The site on the PX domain of mouse phosphatidylinositol 3-kinase C2 domain-containing subunit gamma poses a problem of mixed chemistry. Its β-strands offer backbone hydrogen bonds and nonpolar leucine and phenylalanine side chains, but these lie among lysine, arginine and glutamate residues, whose charges need water or a polar partner.

Target sequence: LNKTRTIQRVTILGFSKTHSNLYLMEVTCSDNRRSLTKKSFEQFYRLHSQMQKQFSSLALPEFPHWWHLPFTDSDHKRIRDLSHYVEQVLRGSYEVANSDCVLSFFLSEHIQP

Starting minibinder, 86 residues: MKKLSELKIENPDLNINGKDAERIYNNSEVFWLPDKESGEIFYIAGGESGGFPKGFYLFSKDSVKYFSSFEEFMKYFDEKKKKRKQ

Structure prediction before any mutation:
């Protein structure tokens, strides 16, 4: 599929009360369409691993340290750190930000009624 | 803070009561959405509401709001953002 739509912004709105490390995000595309998606910290880690393999010659943003120490961080710090990571991915290398793995990650699932 | 079963259902045409809202909250995937600017913390019970209308249930301090579509849900937040900036 030829995708001309890019991701303009991702805002992490909050986190699941009942599922550990599951985050709710608003995704805004270049055409101003908006969607909600949910992703776990584990899914973010898998995305980071995929980017490291696919873009091994590029300097990727540093993945948040707290994924190794889940009991040491506050909820606000986790949202802020993950938000910074996502921002660095989206505003970093054009090749990475517009890759199929990044696009499919943020656009493949969204919350519907 | 009121009990979940005592929350006011703001949608008068929605056929649920406070006990139903409590069941939706306790049996759904709920998100904490902290918002320092508004002081609101709300929860969304997504589309697997166990026999209740699918949609977005927004739990506030004393009430529950229901949105049957993503567009209506996001419109609510867009309008709140505009009011805060004005």
């Amino acid at each position: 599929l030829n995708k001309t739509r890019t991701i303009q912004r991702v805002t992490i709105l909050g986190f699941s009360k009942t599922h550990s490390n599951l985050y709710l995000m608003e995704v805004t595309c270049s055409d101003n369409r908006r969607s909600l998606t949910k992703k776990s910290f584990e899914q973010f880690y898998r995305l980071h691993s995929q980017m490291q393999k696919q873009f091994s010659s590029l300097a990727l943003p540093e993945f948040p340290h707290w994924w190794h120490l889940p009991f040491t961080d506050s909820d606000h710090k986790r949202i802020r750190d993950l938000s910074h990571y996502v921002e660095q991915v989206l505003r970093g290398s054009y090749e990475v930000a517009n890759s199929d793995c990044v696009l499919s990650f943020f656009l493949s699932e969204h919350i519907q009624p | 803070m009121k009990k979940l079963s005592e929350l006011k259902i703001e949608n008068p045409d929605l056929n649920i009561n406070g006990k139903d809202a409590e069941r939706i909250y306790n049996n759904s995937e709920v998100f904490w959405l902290p918002d320092k600017e508004s002081g609101e913390i709300f929860y969304i019970a997504g589309g697997e509401s166990g026999g209740f209308p699918k949609g977005f249930y927004l739990f506030s301090k004393d009430s529950v709001k229901y949105f049957s579509s993503f567009e209506e849900f996001m419109k609510y937040f867009d309008e709140k953002k505009k009011k805060r900036k004005q």

In the starting design, binder strand 1 forms backbone hydrogen bonds with target Phe15 and Lys17, while strand 3 and helix 2 meet the surface around target Leu36. All structures and changes in binding described here come from computational prediction, not laboratory measurement. Each variant is made from, and compared with, the reference, the highest-ranking design up to that point.

## Variant 1: Ser28 and Leu33

Changing binder serine 28 to leucine and leucine 33 to tyrosine is predicted to be damaging. In the reference, loop residue Ser28 has no stable target contact, while Leu33 in strand 1 rests against target Leu13. The variant cannot be placed reliably on the target. Tyrosine may be too bulky here, but the two effects are not separated.

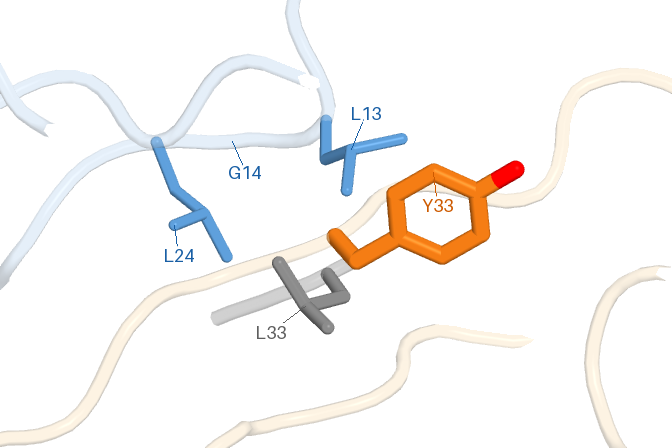
Binder leucine 33 to tyrosine, with the old side chain in gray, the new one in orange, and target Leu13, Gly14 and Leu24 in blue. The close-ups each come from a single predicted structure, whose polar contacts are dashed; the text goes by what most predictions agree on, which may be fewer bonds.

## Variant 2: Leu33

With leucine 33 to phenylalanine alone, the binder ranks lower. No dependable binding arrangement emerges, although the side chain remains nonpolar. This suggests that the space beside target Leu13 suits a branched aliphatic group better than a larger, rigid ring.

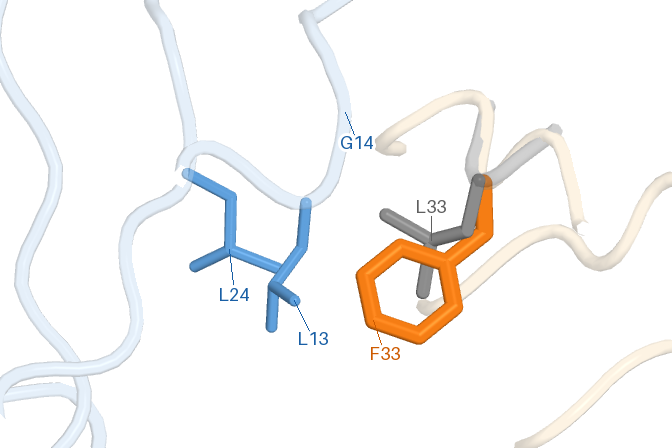
Binder leucine 33 to phenylalanine, beside target Leu13, Gly14 and Leu24.

## Variant 3: Asp78

Predicted binding is reduced on changing binder aspartate 78 to threonine. From helix 2, Asp78 forms a salt bridge with target Arg34. Neutral threonine cannot supply that charge pairing, which is the likely cause, although the variant's own contacts are uncertain.

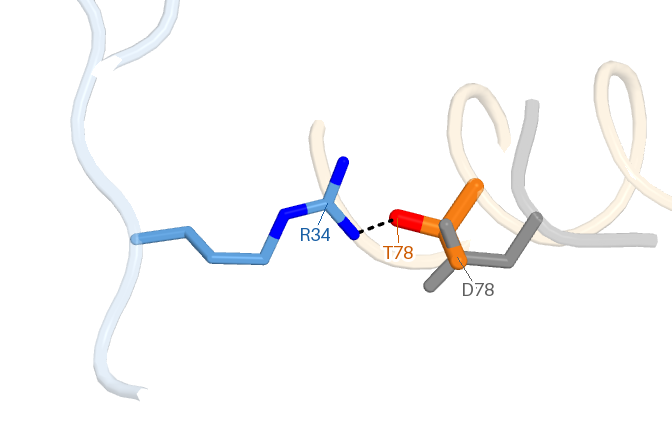
Binder aspartate 78 to threonine, with target Arg34.

## Variant 4: Gly55 and Ser68

Together, binder glycine 55 to valine and serine 68 to isoleucine are predicted to be deleterious. Gly55 in strand 3 and Ser68 in a loop only graze target Pro113, and the variant has no well-defined position on the target. Either β-branched side chain could crowd this region or strain the binder's backbone.

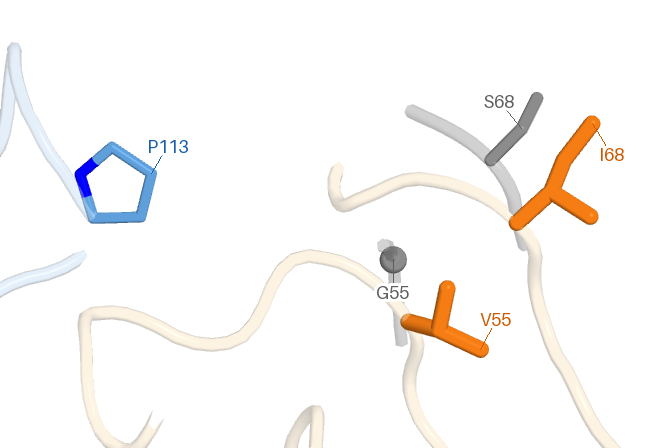
Binder glycine 55 to valine and serine 68 to isoleucine, with target Pro113.

## Variant 5: Trp32

Changing binder tryptophan 32 to isoleucine is predicted to be advantageous, and the variant becomes the reference. At this strand 1 position, both residues make a backbone hydrogen bond with target Phe15 and lie against target Phe15 and Lys17. Elsewhere, binder Glu29 loses its packing against target Lys38. The contacts do not explain the gain, but isoleucine's preference for β-strands may steady the pairing.

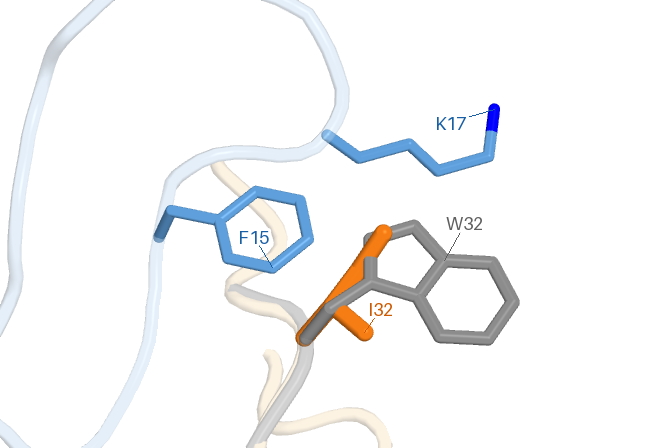
Binder tryptophan 32 to isoleucine, beside target Phe15 and Lys17.

## Variant 6: Val30

Predicted affinity decreases sharply on changing binder valine 30 to serine. Val30 in strand 1 holds target Lys17 through both a backbone hydrogen bond and packing, whereas the variant yields no trustworthy complex. Serine has the same backbone groups, so the loss probably reflects its smaller nonpolar surface and weaker strand preference.

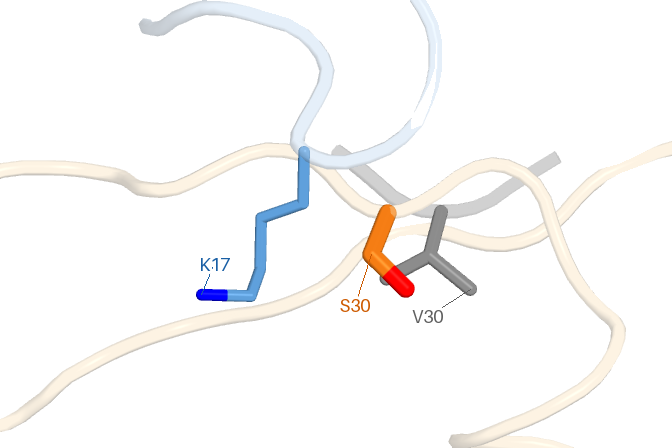
Binder valine 30 to serine, with target Lys17.

## Variant 7: Ser68 and Phe73

A binder carrying serine 68 to aspartate and phenylalanine 73 to alanine ranks lower. Position 68 loses its marginal contact with target Pro113, and position 73 in helix 2 no longer reaches target Leu36. Binder Phe70 and Met74 also disengage from target Arg34. Removing the ring plausibly loosens the helix's fit, though the new charge may contribute.

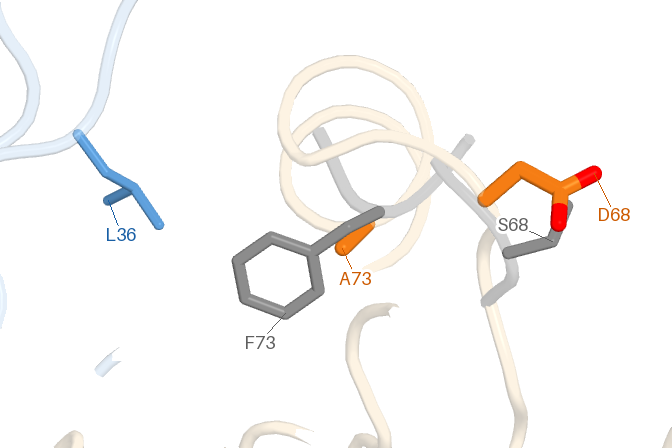
Binder phenylalanine 73 to alanine and serine 68 to aspartate, with target Leu36.

## Variant 8: Phe70

Predicted binding is improved by changing binder phenylalanine 70 to leucine, which is carried forward. In helix 2, Phe70 contacts target Arg34, Ser35 and Leu36, and Leu70 keeps Ser35 and Leu36. Since no contact is added, the smaller nonpolar side chain may simply fit more comfortably against this target strand.

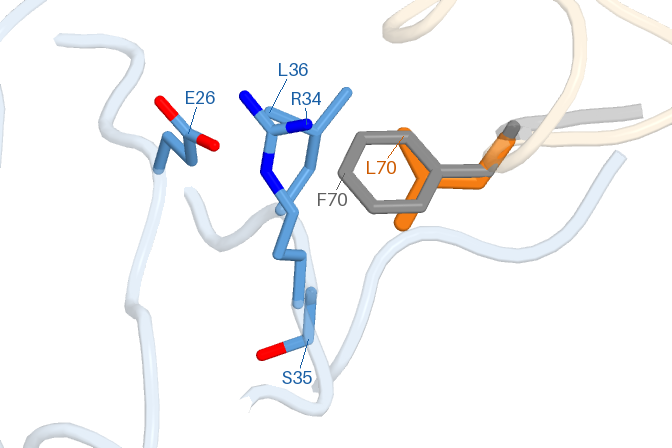
Binder phenylalanine 70 to leucine, with target Glu26, Arg34, Ser35 and Leu36.

## Variant 9: Gly55 and Ser68

Combining binder glycine 55 to valine with serine 68 to phenylalanine is predicted to be severely damaging. Both positions lose their light contact with target Pro113, and binder Phe56 also comes away from that proline. Added bulk may displace the target loop. Valine 55 recurs from variant 4, but neither variant isolates its effect.

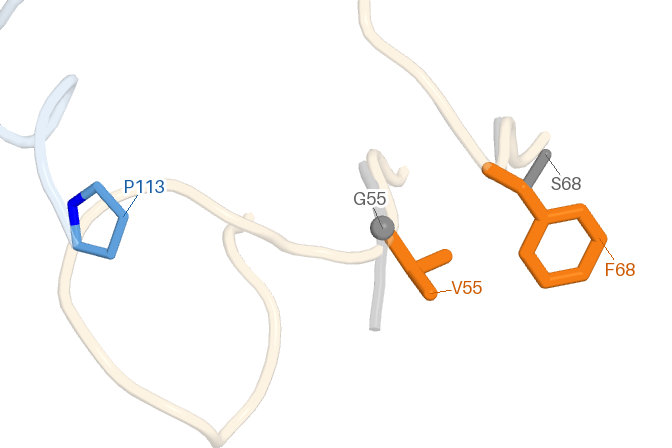
Binder glycine 55 to valine and serine 68 to phenylalanine, with target Pro113.

## Variant 10: Ile32

On changing binder isoleucine 32 to glycine, predicted affinity decreases. The backbone hydrogen bond to target Phe15 survives, but packing against target Phe15 and Lys17 disappears. New contacts, from binder Pro34 to target Ile79 and binder Tyr43 to target Lys17, apparently cannot offset the missing side chain and a more flexible strand.

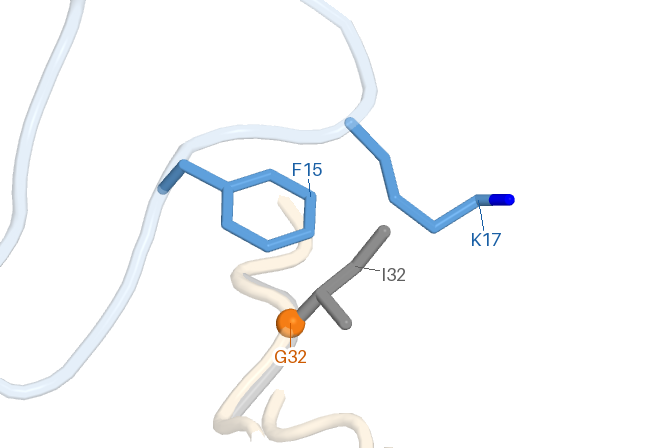
Binder isoleucine 32 to glycine, beside target Phe15 and Lys17.

## Variant 11: Glu29

The charge reversal of binder glutamate 29 to lysine is predicted to be deleterious. In the reference, this loop residue only brushes target Ser16, His19 and Leu22. Lys29 places a positive charge near target Lys38, making repulsion the likely explanation.

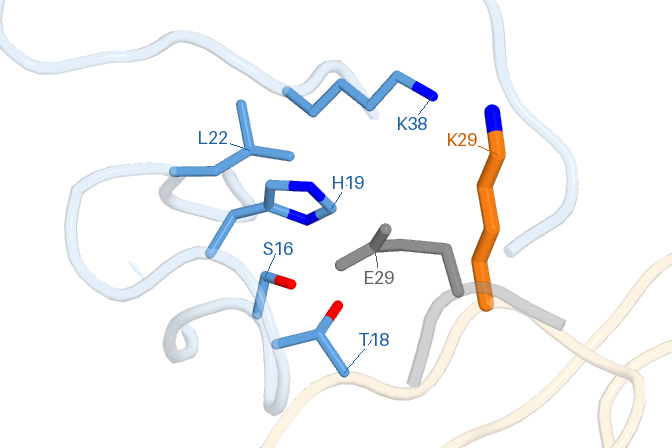
Binder glutamate 29 to lysine, with target Ser16, Thr18, His19, Leu22 and Lys38.

## Variant 12: Leu33 and Met74

Changing leucine 33 to alanine and methionine 74 to isoleucine gives a binder that ranks lower. Where Leu33 sits against target Leu13, Ala33 merely skims target Leu13, Gly14 and Phe15, and binder Pro34 loses contact with target His76. In helix 2, Ile74 retains methionine's contacts with target Glu26 and Arg34. This points toward the shortened side chain at 33, although neither change is tested alone.

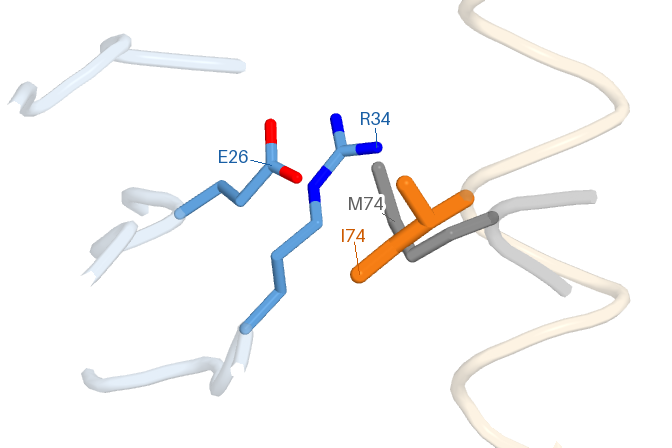
Binder methionine 74 to isoleucine, with target Glu26 and Arg34.

## Variant 13: Phe31

Predicted binding is greatly reduced by changing binder phenylalanine 31 to lysine. The ring projects from strand 1 into a patch formed by target Phe15, Ser16, Leu22, Leu24 and Lys38. With lysine, the binder's placement becomes unreliable. The change probably both removes hydrophobic packing and introduces a charge among nonpolar groups, close to another lysine.

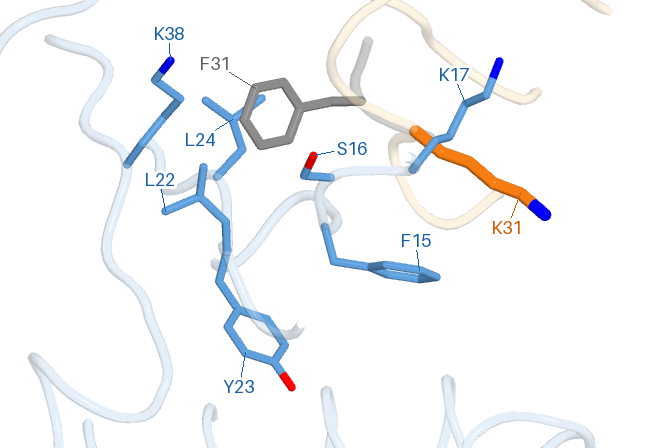
Binder phenylalanine 31 to lysine, among target residues including Phe15, Leu22, Leu24 and Lys38.

## Variant 14: Met74

Changing binder methionine 74 to phenylalanine is predicted to be beneficial, and this variant becomes the reference. Phe74 keeps the contacts with target Glu26 and Arg34 and extends to target Ser35 and Leu36. A broad, rigid ring seems to cover this sheet surface more fully than flexible methionine.

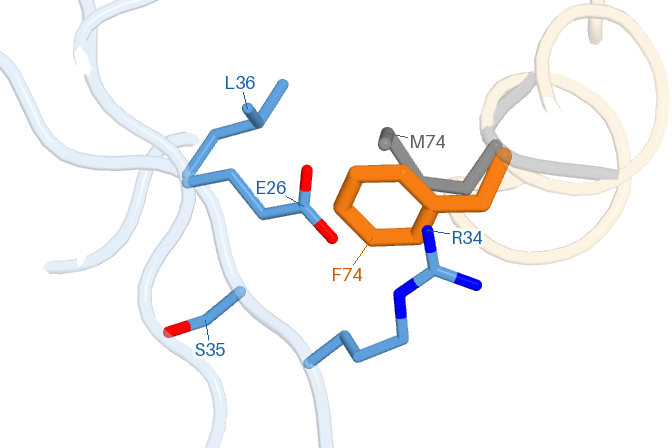
Binder methionine 74 to phenylalanine, with target Glu26, Arg34, Ser35 and Leu36.

## Variant 15: Phe74

With binder phenylalanine 74 changed to serine, predicted affinity decreases. Ser74 forms a hydrogen bond to target Glu26 and still touches target Arg34, but gives up Ser35 and Leu36. Binder Leu70 gains contact with target Arg34, while binder Phe56 and Phe73 lose target Ile111 and Leu36, respectively. The hydrogen bond, which competes with water, appears a poor exchange for that packing.

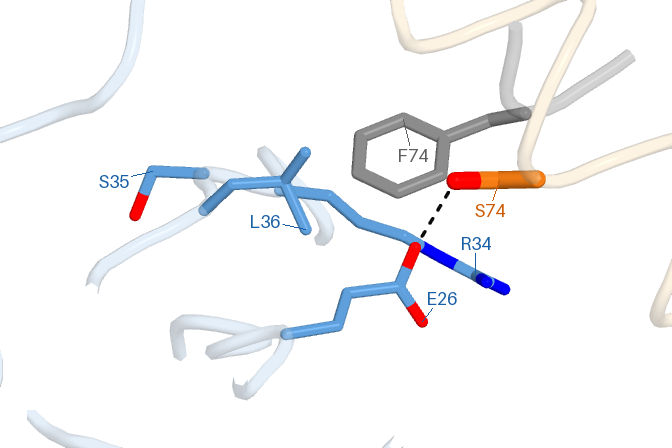
Binder phenylalanine 74 to serine, with target Glu26, Arg34, Ser35 and Leu36.

## Variant 16: Ile32

After changing isoleucine 32 to proline, the binder ranks far lower. Ile32 pairs with the backbone of target Phe15, whereas no credible bound structure is obtained with Pro32. Proline lacks an amide hydrogen and restricts backbone geometry, so it probably disrupts the strand pairing that even glycine preserves.

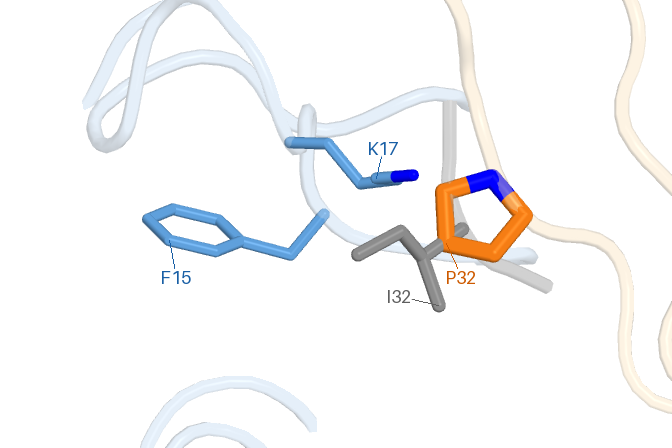
Binder isoleucine 32 to proline, with target Phe15 and Lys17.

## Variant 17: Gly46 and Gly47

On changing binder glycine 46 to serine and glycine 47 to asparagine, predicted affinity increases, and both changes are kept. Neither strand 2 position has a persistent target contact before or after. However, binder Phe56 gains target Gln112, and binder Leu70 gains target Pro113. Replacing flexible glycines may help indirectly by firming the fold, but the contribution of each is unknown.

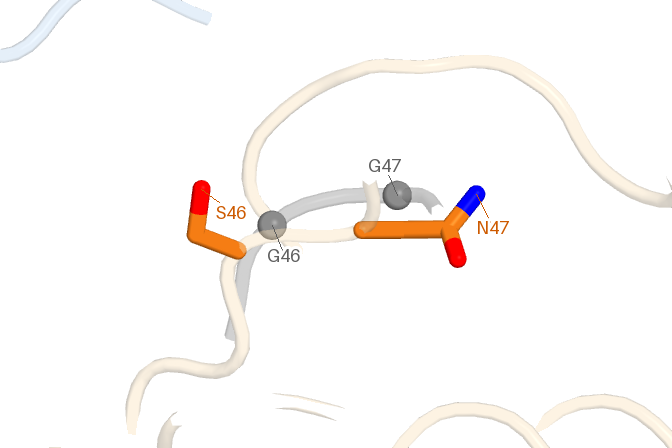
Binder glycine 46 to serine and glycine 47 to asparagine, with no target residue near enough to draw.

## Variant 18: Ile44 and Ser68

The pairing of binder isoleucine 44 to glutamate with serine 68 to valine is predicted to be strongly deleterious. Position 44 in strand 2 has no stable target contact in either form, and Val68, like serine, just grazes target Pro113. Binder Phe56 loses target Leu36 and binder Leu70 loses target Pro113, although binder Tyr25 gains a hydrogen bond to target Lys17 and binder Pro34 meets target His76. A charge at 44 might disturb the binder's own packing, but valine's role cannot be excluded.

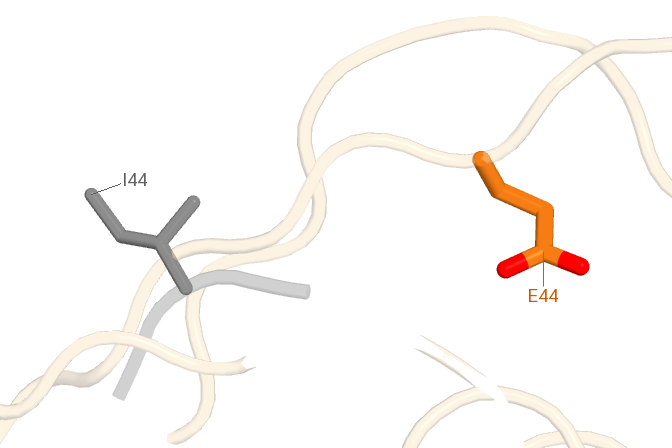
Binder isoleucine 44 to glutamate, with the old binder overlaid on the new pose and no target residue near enough to draw.

## What the site asks of a binder

Variant 17 is the best design overall, ranking far higher than the start with a confidently predicted interface. It carries tryptophan 32 to isoleucine, glycine 46 to serine, glycine 47 to asparagine, phenylalanine 70 to leucine and methionine 74 to phenylalanine.

Final sequence: MKKLSELKIENPDLNINGKDAERIYNNSEVFILPDKESGEIFYIASNESGGFPKGFYLFSKDSVKYFSSLEEFFKYFDEKKKKRKQ

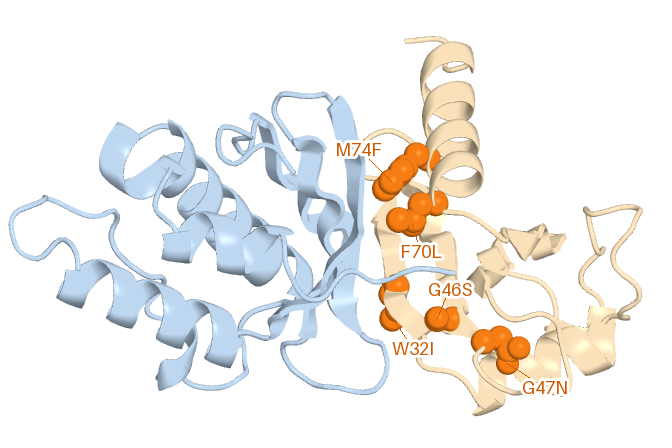
The final complex, with the target in pale blue, the binder in pale orange and side chains that differ from the start as orange spheres.

The predictions favor a binder strand that pairs with the backbone of target Phe15 and Lys17 and carries well-fitted nonpolar side chains. These are β-branched residues at binder positions 30 and 32, phenylalanine at 31 for the patch around target Leu22 and Leu24, and leucine at 33 against target Leu13.

Around target Leu36, they favor a second hydrophobic cluster of binder Phe56, Leu70, Phe73 and Phe74, with leucine preferred over a ring at 70 and a ring preferred over methionine or serine at 74. Binder Glu29 and Asp78 complete the modelled interface through salt bridges with target Lys38 and Arg34, respectively. Away from the contact surface, binder Ser46 and Asn47 are favored as a pair.

In the binder, the predictions argue most strongly against serine at 30, lysine at 31 and proline at 32, and also against glycine at 32, an aromatic ring at 33, a positive charge at 29 and loss of the acid at 78. Larger residues at 55 and 68, glutamate at 44 and alanine at 33 or 73 also appear unfavorable, although that evidence comes only from combined changes.